# A minibinder for Flavobacterium 3-methyl-2-oxobutanoate hydroxymethyltransferase

The binder covers a varied surface on its target, 3-methyl-2-oxobutanoate hydroxymethyltransferase from Flavobacterium. A loop and its adjoining strand present positively charged side chains, a helix and the loop after it offer aromatic and aliphatic surface, and further strands mix hydrophobic residues with hydrogen-bonding groups.

Target sequence: MRKLVLLIFFVSFQPLMAQEAEIRQSIQTFFEGIHARDSLKINAVSDEDLMLQTVVQSPRRNKLVVTKAADFKRYVATVPKETKFEERLLSFTIKVDGGMAHAWIPFEFYINGELTHKGVNSIQLIKKENLWKIIYYGDSKIKI

The starting binder, a helical protein of 87 residues: GAQAELKAAREELAELLKEIIVDYAQPDEDEAEIEDMLKEADEAAKNPNALFSFAMQVLVQRNPDDKVLKKISDKWKALEKASKKAQ

Predicted starting complex, target first:
């Protein structure tokens, strides 16, 4: 009886840690797709209704910019393939409640090895068919 | 020379970005805010990587049509070519 109870609790903790690893992997796959201009990778971990938002910060005011995923992919596609850009994800703070998750992810953005700006990603995910898919991608940027 | 070609390519992209900033200005943006963005374009033009970062911000904020995106793509390709020559 007591040994069974301990095993049940141990198994419960493992699924929670596995969920955070899965969420991290979905987010990493999303950025790998962006860096490679690979729409199949992006779509694999994105909900069809994915909403992107950017808080544009300035001394005068903060502005909200709303972008459709299709438009964002079109902008990224205009970048020459020889141009290397990389969003480096510095840490992951993940909260999970059932089939919903939130991730807070400070990042540094590099172009051809040069740090150009920093920011934070605020990402929401839903679990569908045993896969965590991004439904909301919000970010802020601080110019270096 | 290669440095002159690189500078010209940066300036051509910056001028196109300035046109986009003005032509797609938002109703709630005043003249001072637009002027700040135009100054930012000139500052970004001093470095090709800074200019790339600024160009992406302009595309996100202005959402220009496919014809304008094609012009941006052509200018980025020209800038990349000029950057390789200057290395």
């Amino acid at each position: 009886m007591r040994k069974l109870v301990l095993l049940i609790f141990f198994v419960s903790f493992q699924p929670l840690m596995a969920q955070e690893a899965e969420i991290r992997q979905s987010i990493q796959t999303f950025f790998e797709g962006i860096h490679a201009r690979d729409s199949l990778k992006i779509n694999a971990v994105s909900d069809e209704d994915l909403m992107l938002q950017t808080v544009v910060q300035s001394p005068r005011r903060n502005k909200l910019v709303v972008t459709k995923a299709a438009d964002f992919k079109r902008y990224v596609a205009t970048v020459p393939k020889e141009t290397k850009f990389e969003e480096r994800l510095l840490s992951f703070t993940i909260k999970v409640d059932g089939g919903m998750a939130h991730a807070w992810i400070p990042f540094e953005f590099y172009i051809n090895g040069e740090l150009t700006h920093k920011g934070v990603n605020s990402i929401q995910l839903i679990k569908k068919e045993n896969l965590w898919k991004i439904i909301y991608y919000g970010d802020s940027k601080i110019k270096i | 020379g290669a440095q002159a070609e690189l500078k010209a390519a940066r300036e051509e992209l910056a001028e196109l970005l300035k046109e986009i900033i003005v032509d797609y200005a938002q109703p709630d943006e005043d003249e001072a805010e637009i002027e700040d963005m135009l100054k930012e374009a000139d500052e970004a033009a001093k470095n090709p990587n800074a200019l790339f970062s600024f160009a992406m911000q302009v595309l996100v904020q202005r959402n220009p049509d496919d014809k304008v995106l094609k012009k941006i793509s052509d200018k980025w390709k020209a800038l990349e070519k000029a950057s390789k020559k200057a290395q």

All structures and binding effects here are predicted by computation, and none is measured. Each mutant is built on and compared with the baseline, the best design up to that point. Target residues are labelled as such, and all others belong to the binder.

## Asp28Trp and Asp36Gln

With Asp28Trp and Asp36Gln, predicted binding is much weaker. Asp28, in a loop, and Asp36, in helix 2, form salt bridges with target Arg61 and Arg60, respectively. The tryptophan only brushes the target, and the glutamine finds no lasting partner. Although Asp30 picks up target Arg60, removing two negative charges beside a basic patch probably explains the loss.

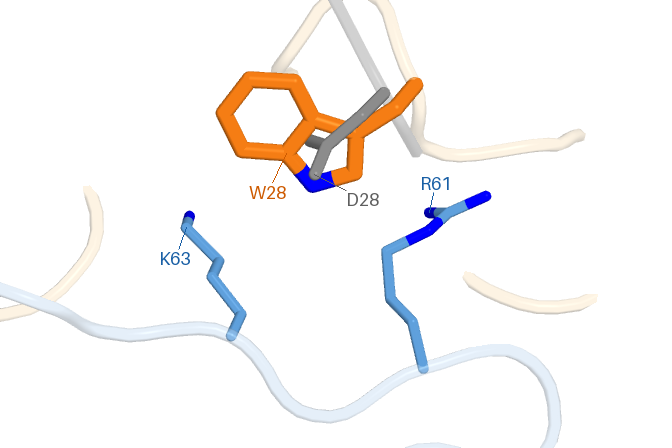
Asp28Trp is shown near target Arg61 and Lys63, with the old side chain gray, the new one orange and target residues blue. Each close-up shows one of several predicted models, with close polar atoms joined by dashes; the text counts only contacts that most of the models share.

## Asp36Pro and Asn63Asp

The calculation disfavors Asp36Pro with Asn63Asp. Proline gives up the salt bridge to target Arg60 and may distort helix 2. At loop position 63, aspartate keeps the hydrogen bond to target Tyr75 but brings a negative charge close to target Asp71. Either replacement could be responsible.

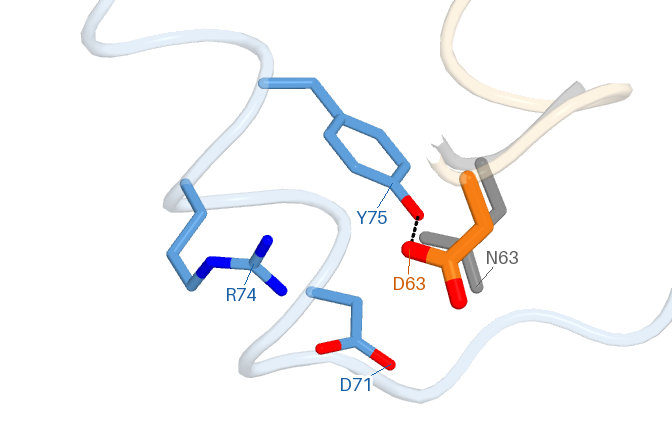
Asn63Asp is shown with target Asp71, Arg74 and Tyr75.

## Glu40Trp and Asn63Arg

Glu40Trp with Asn63Arg is expected to hurt. In helix 2, position 40 trades its salt bridge with target Lys143 for packing against target Lys143 and Ile144. Arg63 pairs with target Asp71 in place of the hydrogen bond to target Tyr75, and Val60 also loses that ring. The new contacts apparently fail to repay the old ones.

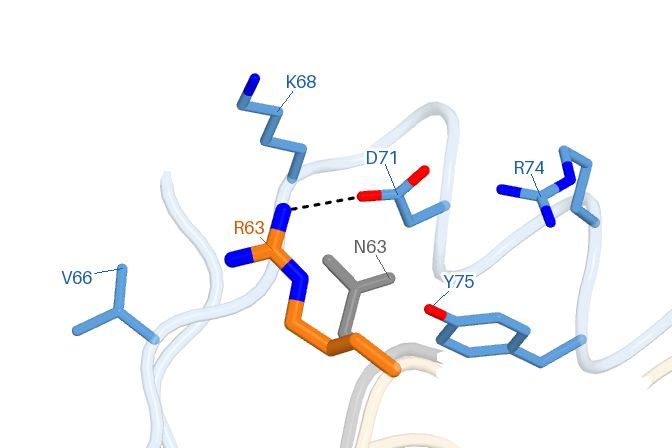
Asn63Arg is shown with target Asp71, Arg74 and Tyr75.

## Asn47Tyr, Trp76Phe and Glu80Lys

Together, Asn47Tyr, Trp76Phe and Glu80Lys are predicted to be harmful. Loop position 47 loses its hydrogen bond to target Glu114. In helix 4, Phe76 still covers target Thr78, Val79 and Pro80, while Lys80 lacks the glutamate's hydrogen bond to target Thr83. Phe52 also loses some packing, so the cost may be spread over several sites.

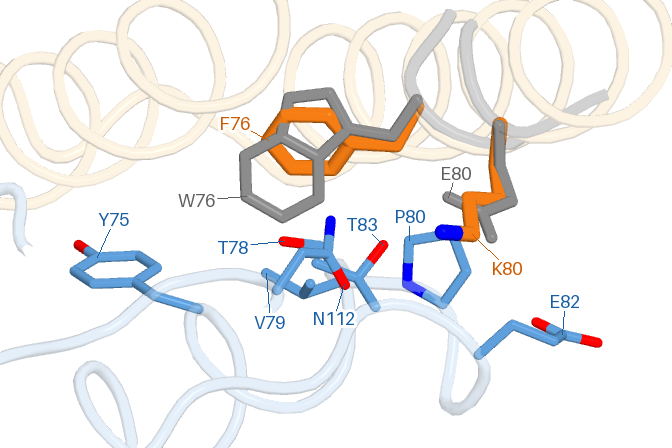
Trp76Phe and Glu80Lys are shown with target Thr78, Val79, Pro80, Glu82 and Thr83.

## Glu29Asp, Met56Tyr and Val60Met

Glu29Asp, Met56Tyr and Val60Met leave predicted binding about the same, and the baseline stays. The shorter acid at loop position 29 still reaches target Lys63. In helix 3, Tyr56 keeps contact with target Tyr75 but not target Val76, while Met60 extends beyond that tyrosine to target Thr67 and Phe72. Gains and losses in packing may cancel.

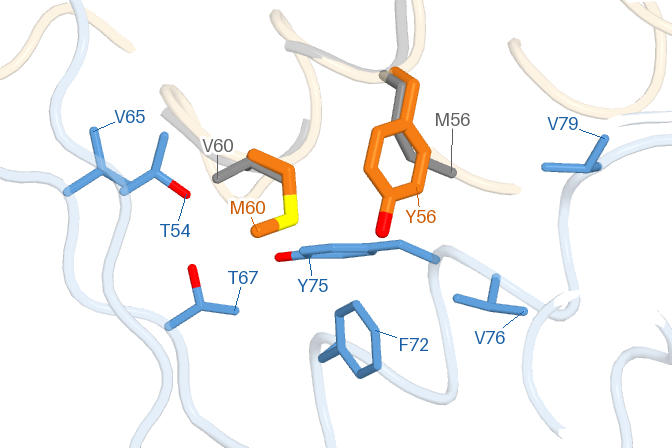
Val60Met and Met56Tyr are shown with target Thr67, Phe72, Tyr75 and Val76.

## Asp36Glu and Asn63Tyr

Asp36Glu with Asn63Tyr is strongly disfavored by the calculation. The original residues bond with target Arg60 and Tyr75, respectively, and both replacements are larger. The mutant cannot be placed reliably on the target, so no contacts are available to explain the result.

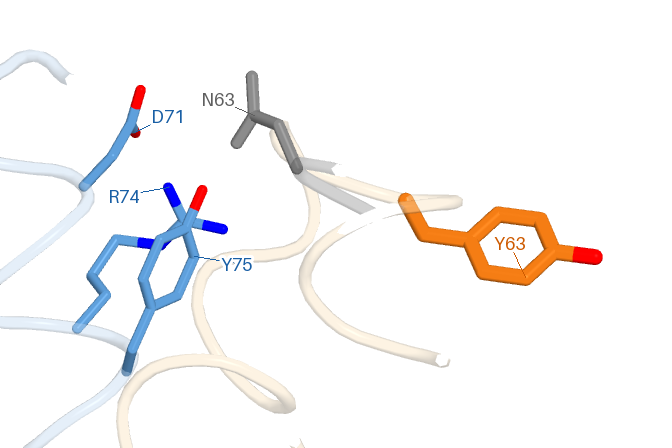
Asn63Tyr is overlaid on the baseline's pose, near target Asp71, Arg74 and Tyr75.

## Glu33Gln and Asp66Phe

Predicted binding is weaker with Glu33Gln and Asp66Phe. Glu33, in helix 2, forms salt bridges with target Arg61 and Lys63, and Asp66, in helix 4, forms one with target Arg74. The glutamine makes only glancing contact and the phenylalanine nothing persistent, again suggesting that these basic residues want acidic partners.

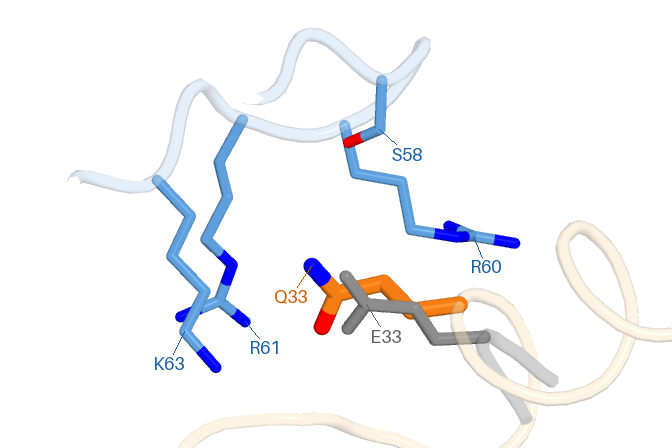
Glu33Gln is shown with target Arg60, Arg61 and Lys63.

## Glu33Asp and Gln61Glu

Glu33Asp and Gln61Glu are expected to hurt as a pair. The shorter Asp33 bridges to target Arg60 and Arg61 and no longer to target Lys63. Glu61, in helix 3, rests against target Val56 as the glutamine does. The cost may come from the reduced reach or from placing a charge against a nonpolar side chain.

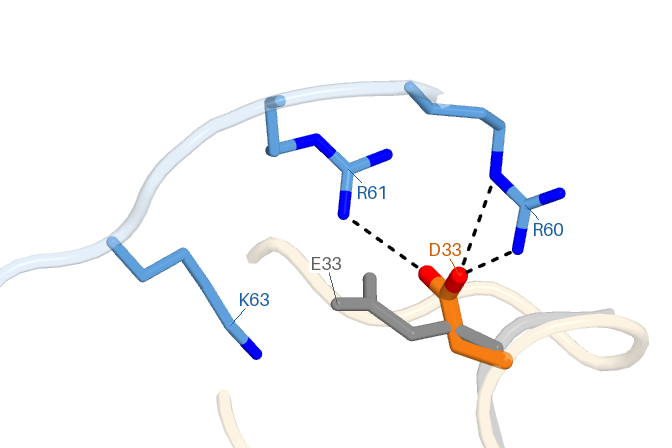
Glu33Asp is shown with target Arg60, Arg61 and Lys63.

## Glu80His and Lys84Arg

Glu80His with Lys84Arg is predicted to be harmless, but brings no gain and is not kept. His80 stays against target Pro80 and Glu82 without the hydrogen bond to target Thr83, and Arg84 loses the lysine's contact with target Glu82. This end of helix 4 seems able to spare both interactions.

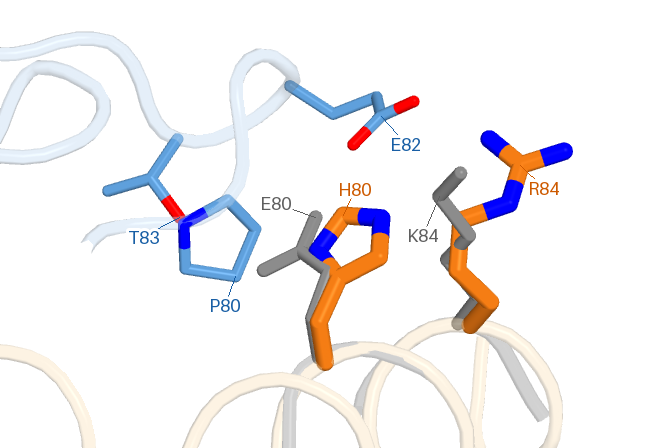
Glu80His and Lys84Arg are shown with target Pro80, Glu82 and Thr83.

## Ala32Glu and Val60Leu

Ala32Glu and Val60Leu make little difference to predicted binding, so the baseline stands. Glu32, in helix 2, adds a salt bridge to target Arg60, and Leu60 reaches target Thr67 as well as target Tyr75. An extra bridge may add little because Asp36 already pairs with that arginine.

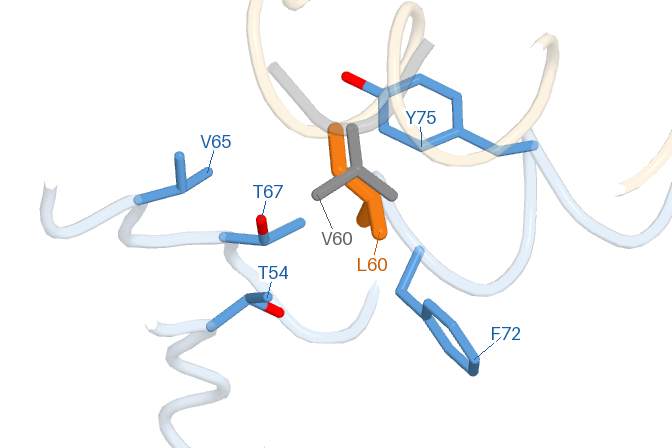
Val60Leu is shown with target Thr67, Phe72 and Tyr75.

## Asn47Tyr and Asn49Tyr

Asn47Tyr with Asn49Tyr is predicted to be very harmful. In the baseline, both asparagines hydrogen-bond to target Glu114, and Asn49, early in helix 3, also bonds to target Asn112 and the backbone of target Ile111. No dependable bound arrangement emerges for the mutant. Two bulky rings plausibly cannot reproduce this compact polar network.

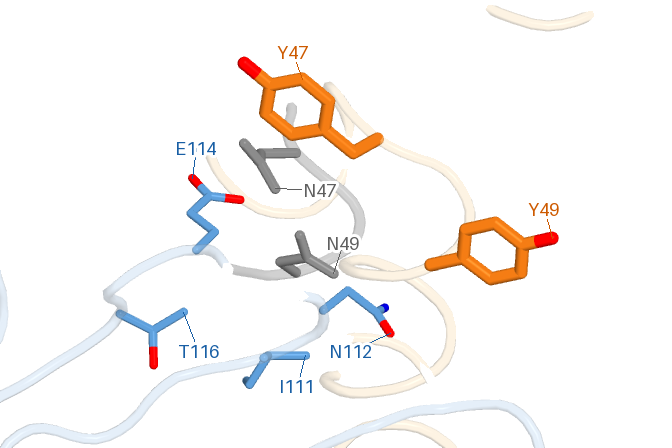
Asn47Tyr and Asn49Tyr are overlaid on the baseline's pose, near target Ile111, Asn112 and Glu114.

## Leu59Tyr and Glu80Lys

The calculation disfavors Leu59Tyr with Glu80Lys. Tyr59, in helix 3, stays on target Tyr75 and adds a hydrogen bond to target Arg74, while the contacts of Phe52, Met56 and Asn63 shift. Lys80 leaves target Pro80 and Thr83 and bonds to the backbone of target Glu82. Both Lys80 mutants fare worse, but neither isolates the lysine.

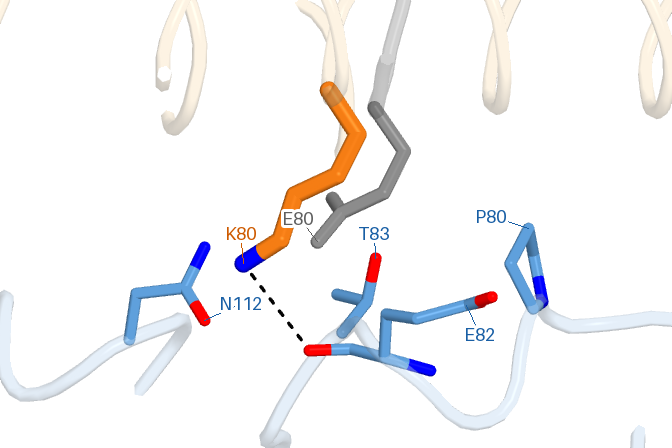
Glu80Lys is shown with target Pro80, Glu82 and Thr83.

## Glu29Gln and Asn63Gly

Glu29Gln with Asn63Gly is expected neither to help nor to hurt, and is not adopted. Position 29 loses its salt bridge to target Lys63, but Asp28 takes up that partner, which may compensate. Glycine cannot make the side-chain hydrogen bond to target Tyr75, so that bond appears dispensable.

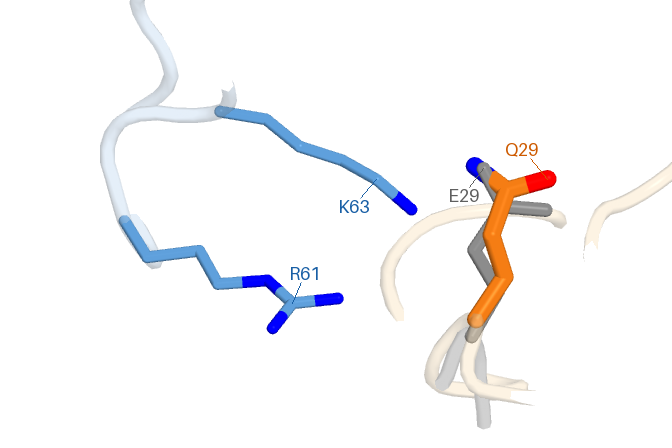
Glu29Gln is shown with target Arg61 and Lys63.

## Ala50His and Trp76Gly

With Ala50His and Trp76Gly, predicted binding is much stronger, and this mutant becomes the baseline. Ala50, in helix 3, has no stable partner, whereas histidine hydrogen-bonds to target Glu114 and lies against target Thr116. Ser53 also gains a bond to that threonine. Gly76 gives up nearly all of the tryptophan's packing on target Thr78, Val79 and Pro80. The enlarged polar network is a plausible source of the gain, although the two replacements are not tested separately.

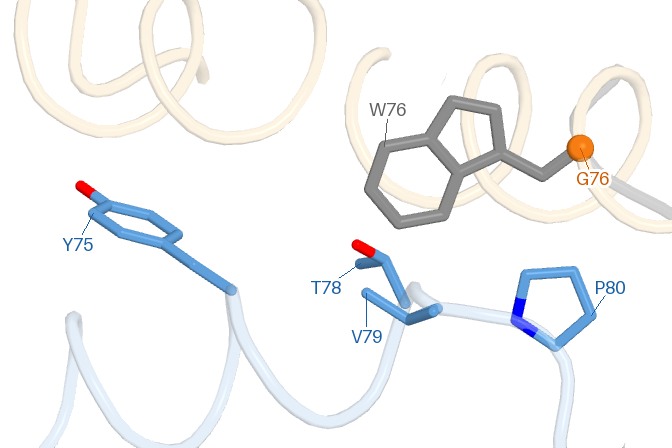
Trp76Gly is shown with target Thr78, Val79 and Pro80.

## Ala32Val and Leu69Ala

Ala32Val with Leu69Ala is predicted to be harmful. Valine touches target Arg60 much as alanine does. In helix 4, shortening Leu69 removes its packing against target Arg74 and Thr78. That loss probably contributes, as may the separation of Asp36 from target Arg60 and of Val60 from target Tyr75.

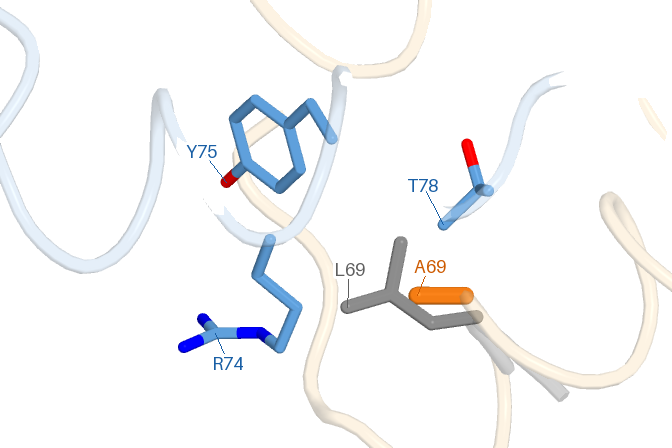
Leu69Ala is shown with target Arg74, Tyr75 and Thr78.

## Ser53Asp and Leu59Met

Ser53Asp with Leu59Met is favored by the calculation, and both enter the baseline. Asp53, in helix 3, keeps the serine's hydrogen bonds to target Thr116 and His117 and adds packing against target Phe109, Ile111 and His117. Met59 covers target Tyr75 and Thr78, as the leucine does. The contacts suggest a fuller fit at position 53, without excluding a role for the methionine.

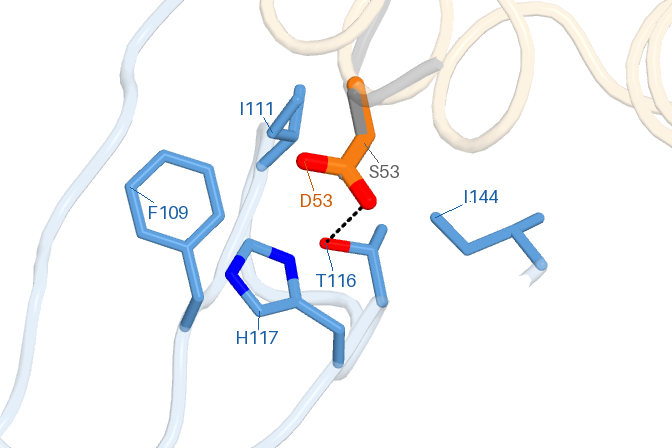
Ser53Asp is shown with target Phe109, Ile111, Thr116 and His117.

## Ala32Glu and Ser73Arg

Predicted binding is essentially unchanged by Ala32Glu and Ser73Arg, and neither is retained. Glu32 again forms a salt bridge with target Arg60 without evident benefit. Arg73, in helix 4, only grazes the target around its Thr78, like the serine it replaces.

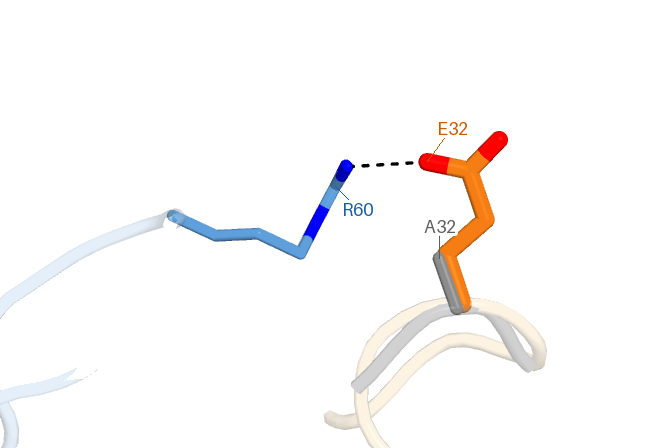
Ala32Glu is shown with target Arg60.

## Asp53Ile and Gln57Phe

Asp53Ile with Gln57Phe is expected to hurt. Isoleucine still meets target Phe109 and His117, but its side chain cannot hydrogen-bond to target Thr116 or His117. One helical turn away, Phe57 keeps the glutamine's contact with target Lys141 and adds target His117. Hydrophobic contact seems a poor substitute for the polar bonds here.

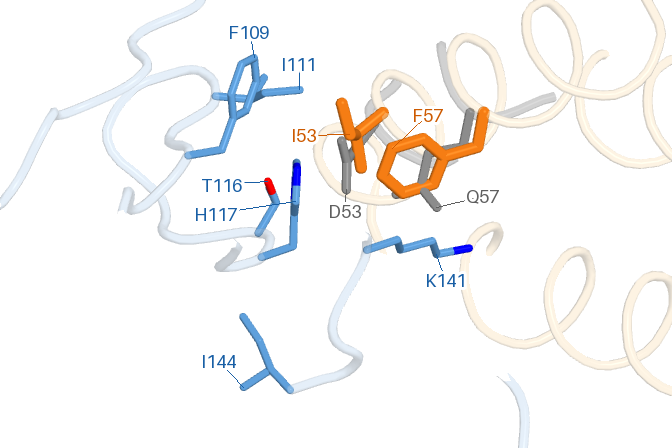
Asp53Ile and Gln57Phe are shown with target Phe109, Thr116, His117 and Lys141.

## Phe54Met, Gly76Trp and Ser83Met

Together, Phe54Met, Gly76Trp and Ser83Met are predicted to be helpful, and all three are carried forward. Where glycine offers almost no contact, the restored tryptophan covers target Val79, Pro80 and Thr83 and hydrogen-bonds to the threonine. Position 54, in helix 3, has no consistent target contact before or after, and Met83, in helix 4, just reaches target Asn112. Met56 also gains packing with target Phe85 and Ile111. The tryptophan is the likeliest contributor, though its effect is not isolated.

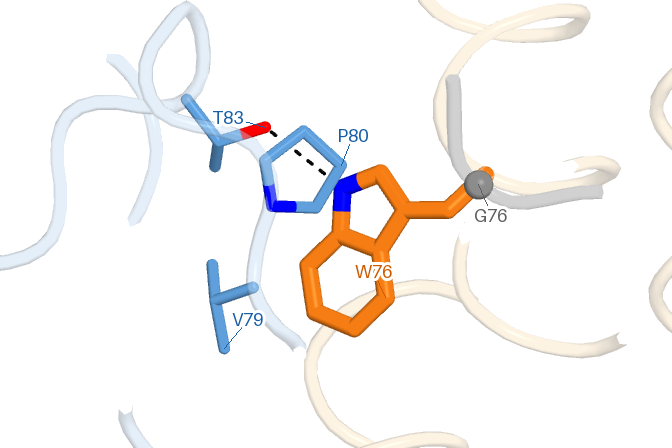
Gly76Trp is shown with target Val79, Pro80 and Thr83.

## What this target wants from a binder

This last mutant is the best design overall, with a confidently modelled interface and much stronger predicted binding than the start. It carries Ala50His, Ser53Asp, Phe54Met, Leu59Met and Ser83Met, with position 76 back to tryptophan.

Final sequence: GAQAELKAAREELAELLKEIIVDYAQPDEDEAEIEDMLKEADEAAKNPNHLFDMAMQVMVQRNPDDKVLKKISDKWKALEKAMKKAQ

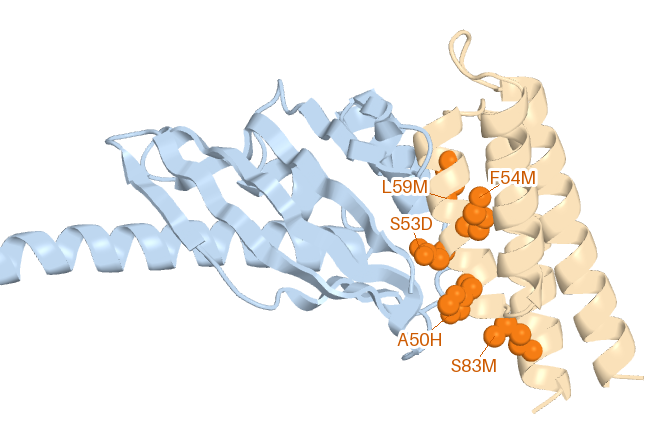
The final complex is shown with the target pale blue, the binder pale orange and side chains that differ from the start as orange spheres.

The predictions favor a polar cluster around the start of helix 3. Asn47, Asn49, His50 and Asp53 supply hydrogen bonds to target Asn112, Glu114 and His117 and cover target Thr116. They also favor acids facing the target's basic side chains: Asp28, Glu33 and Asp36 at target Arg60 and Arg61, Glu40 at target Lys143, and Asp66 at target Arg74. Length may matter as well as charge, since mutants that exchange one acid for the other at 33 or 36 are disfavored.

The favored design also needs hydrophobic bulk. Phe52 and Met56 meet the target around its Ile111, while Met59, Val60 and Leu69 gather on target Tyr75 and Trp76 covers target Val79 and Pro80. Positions 29, 60, 73 and 84 appear tolerant of the replacements tried.

The predictions argue against stripping acids from 28, 33, 36, 40 or 66, placing tyrosines at 47 and 49, making 53 hydrophobic, shortening Leu69, or putting lysine at 80 or a charged or bulky residue at 63. Each of these cautions is inferred from mutants that carry more than one replacement.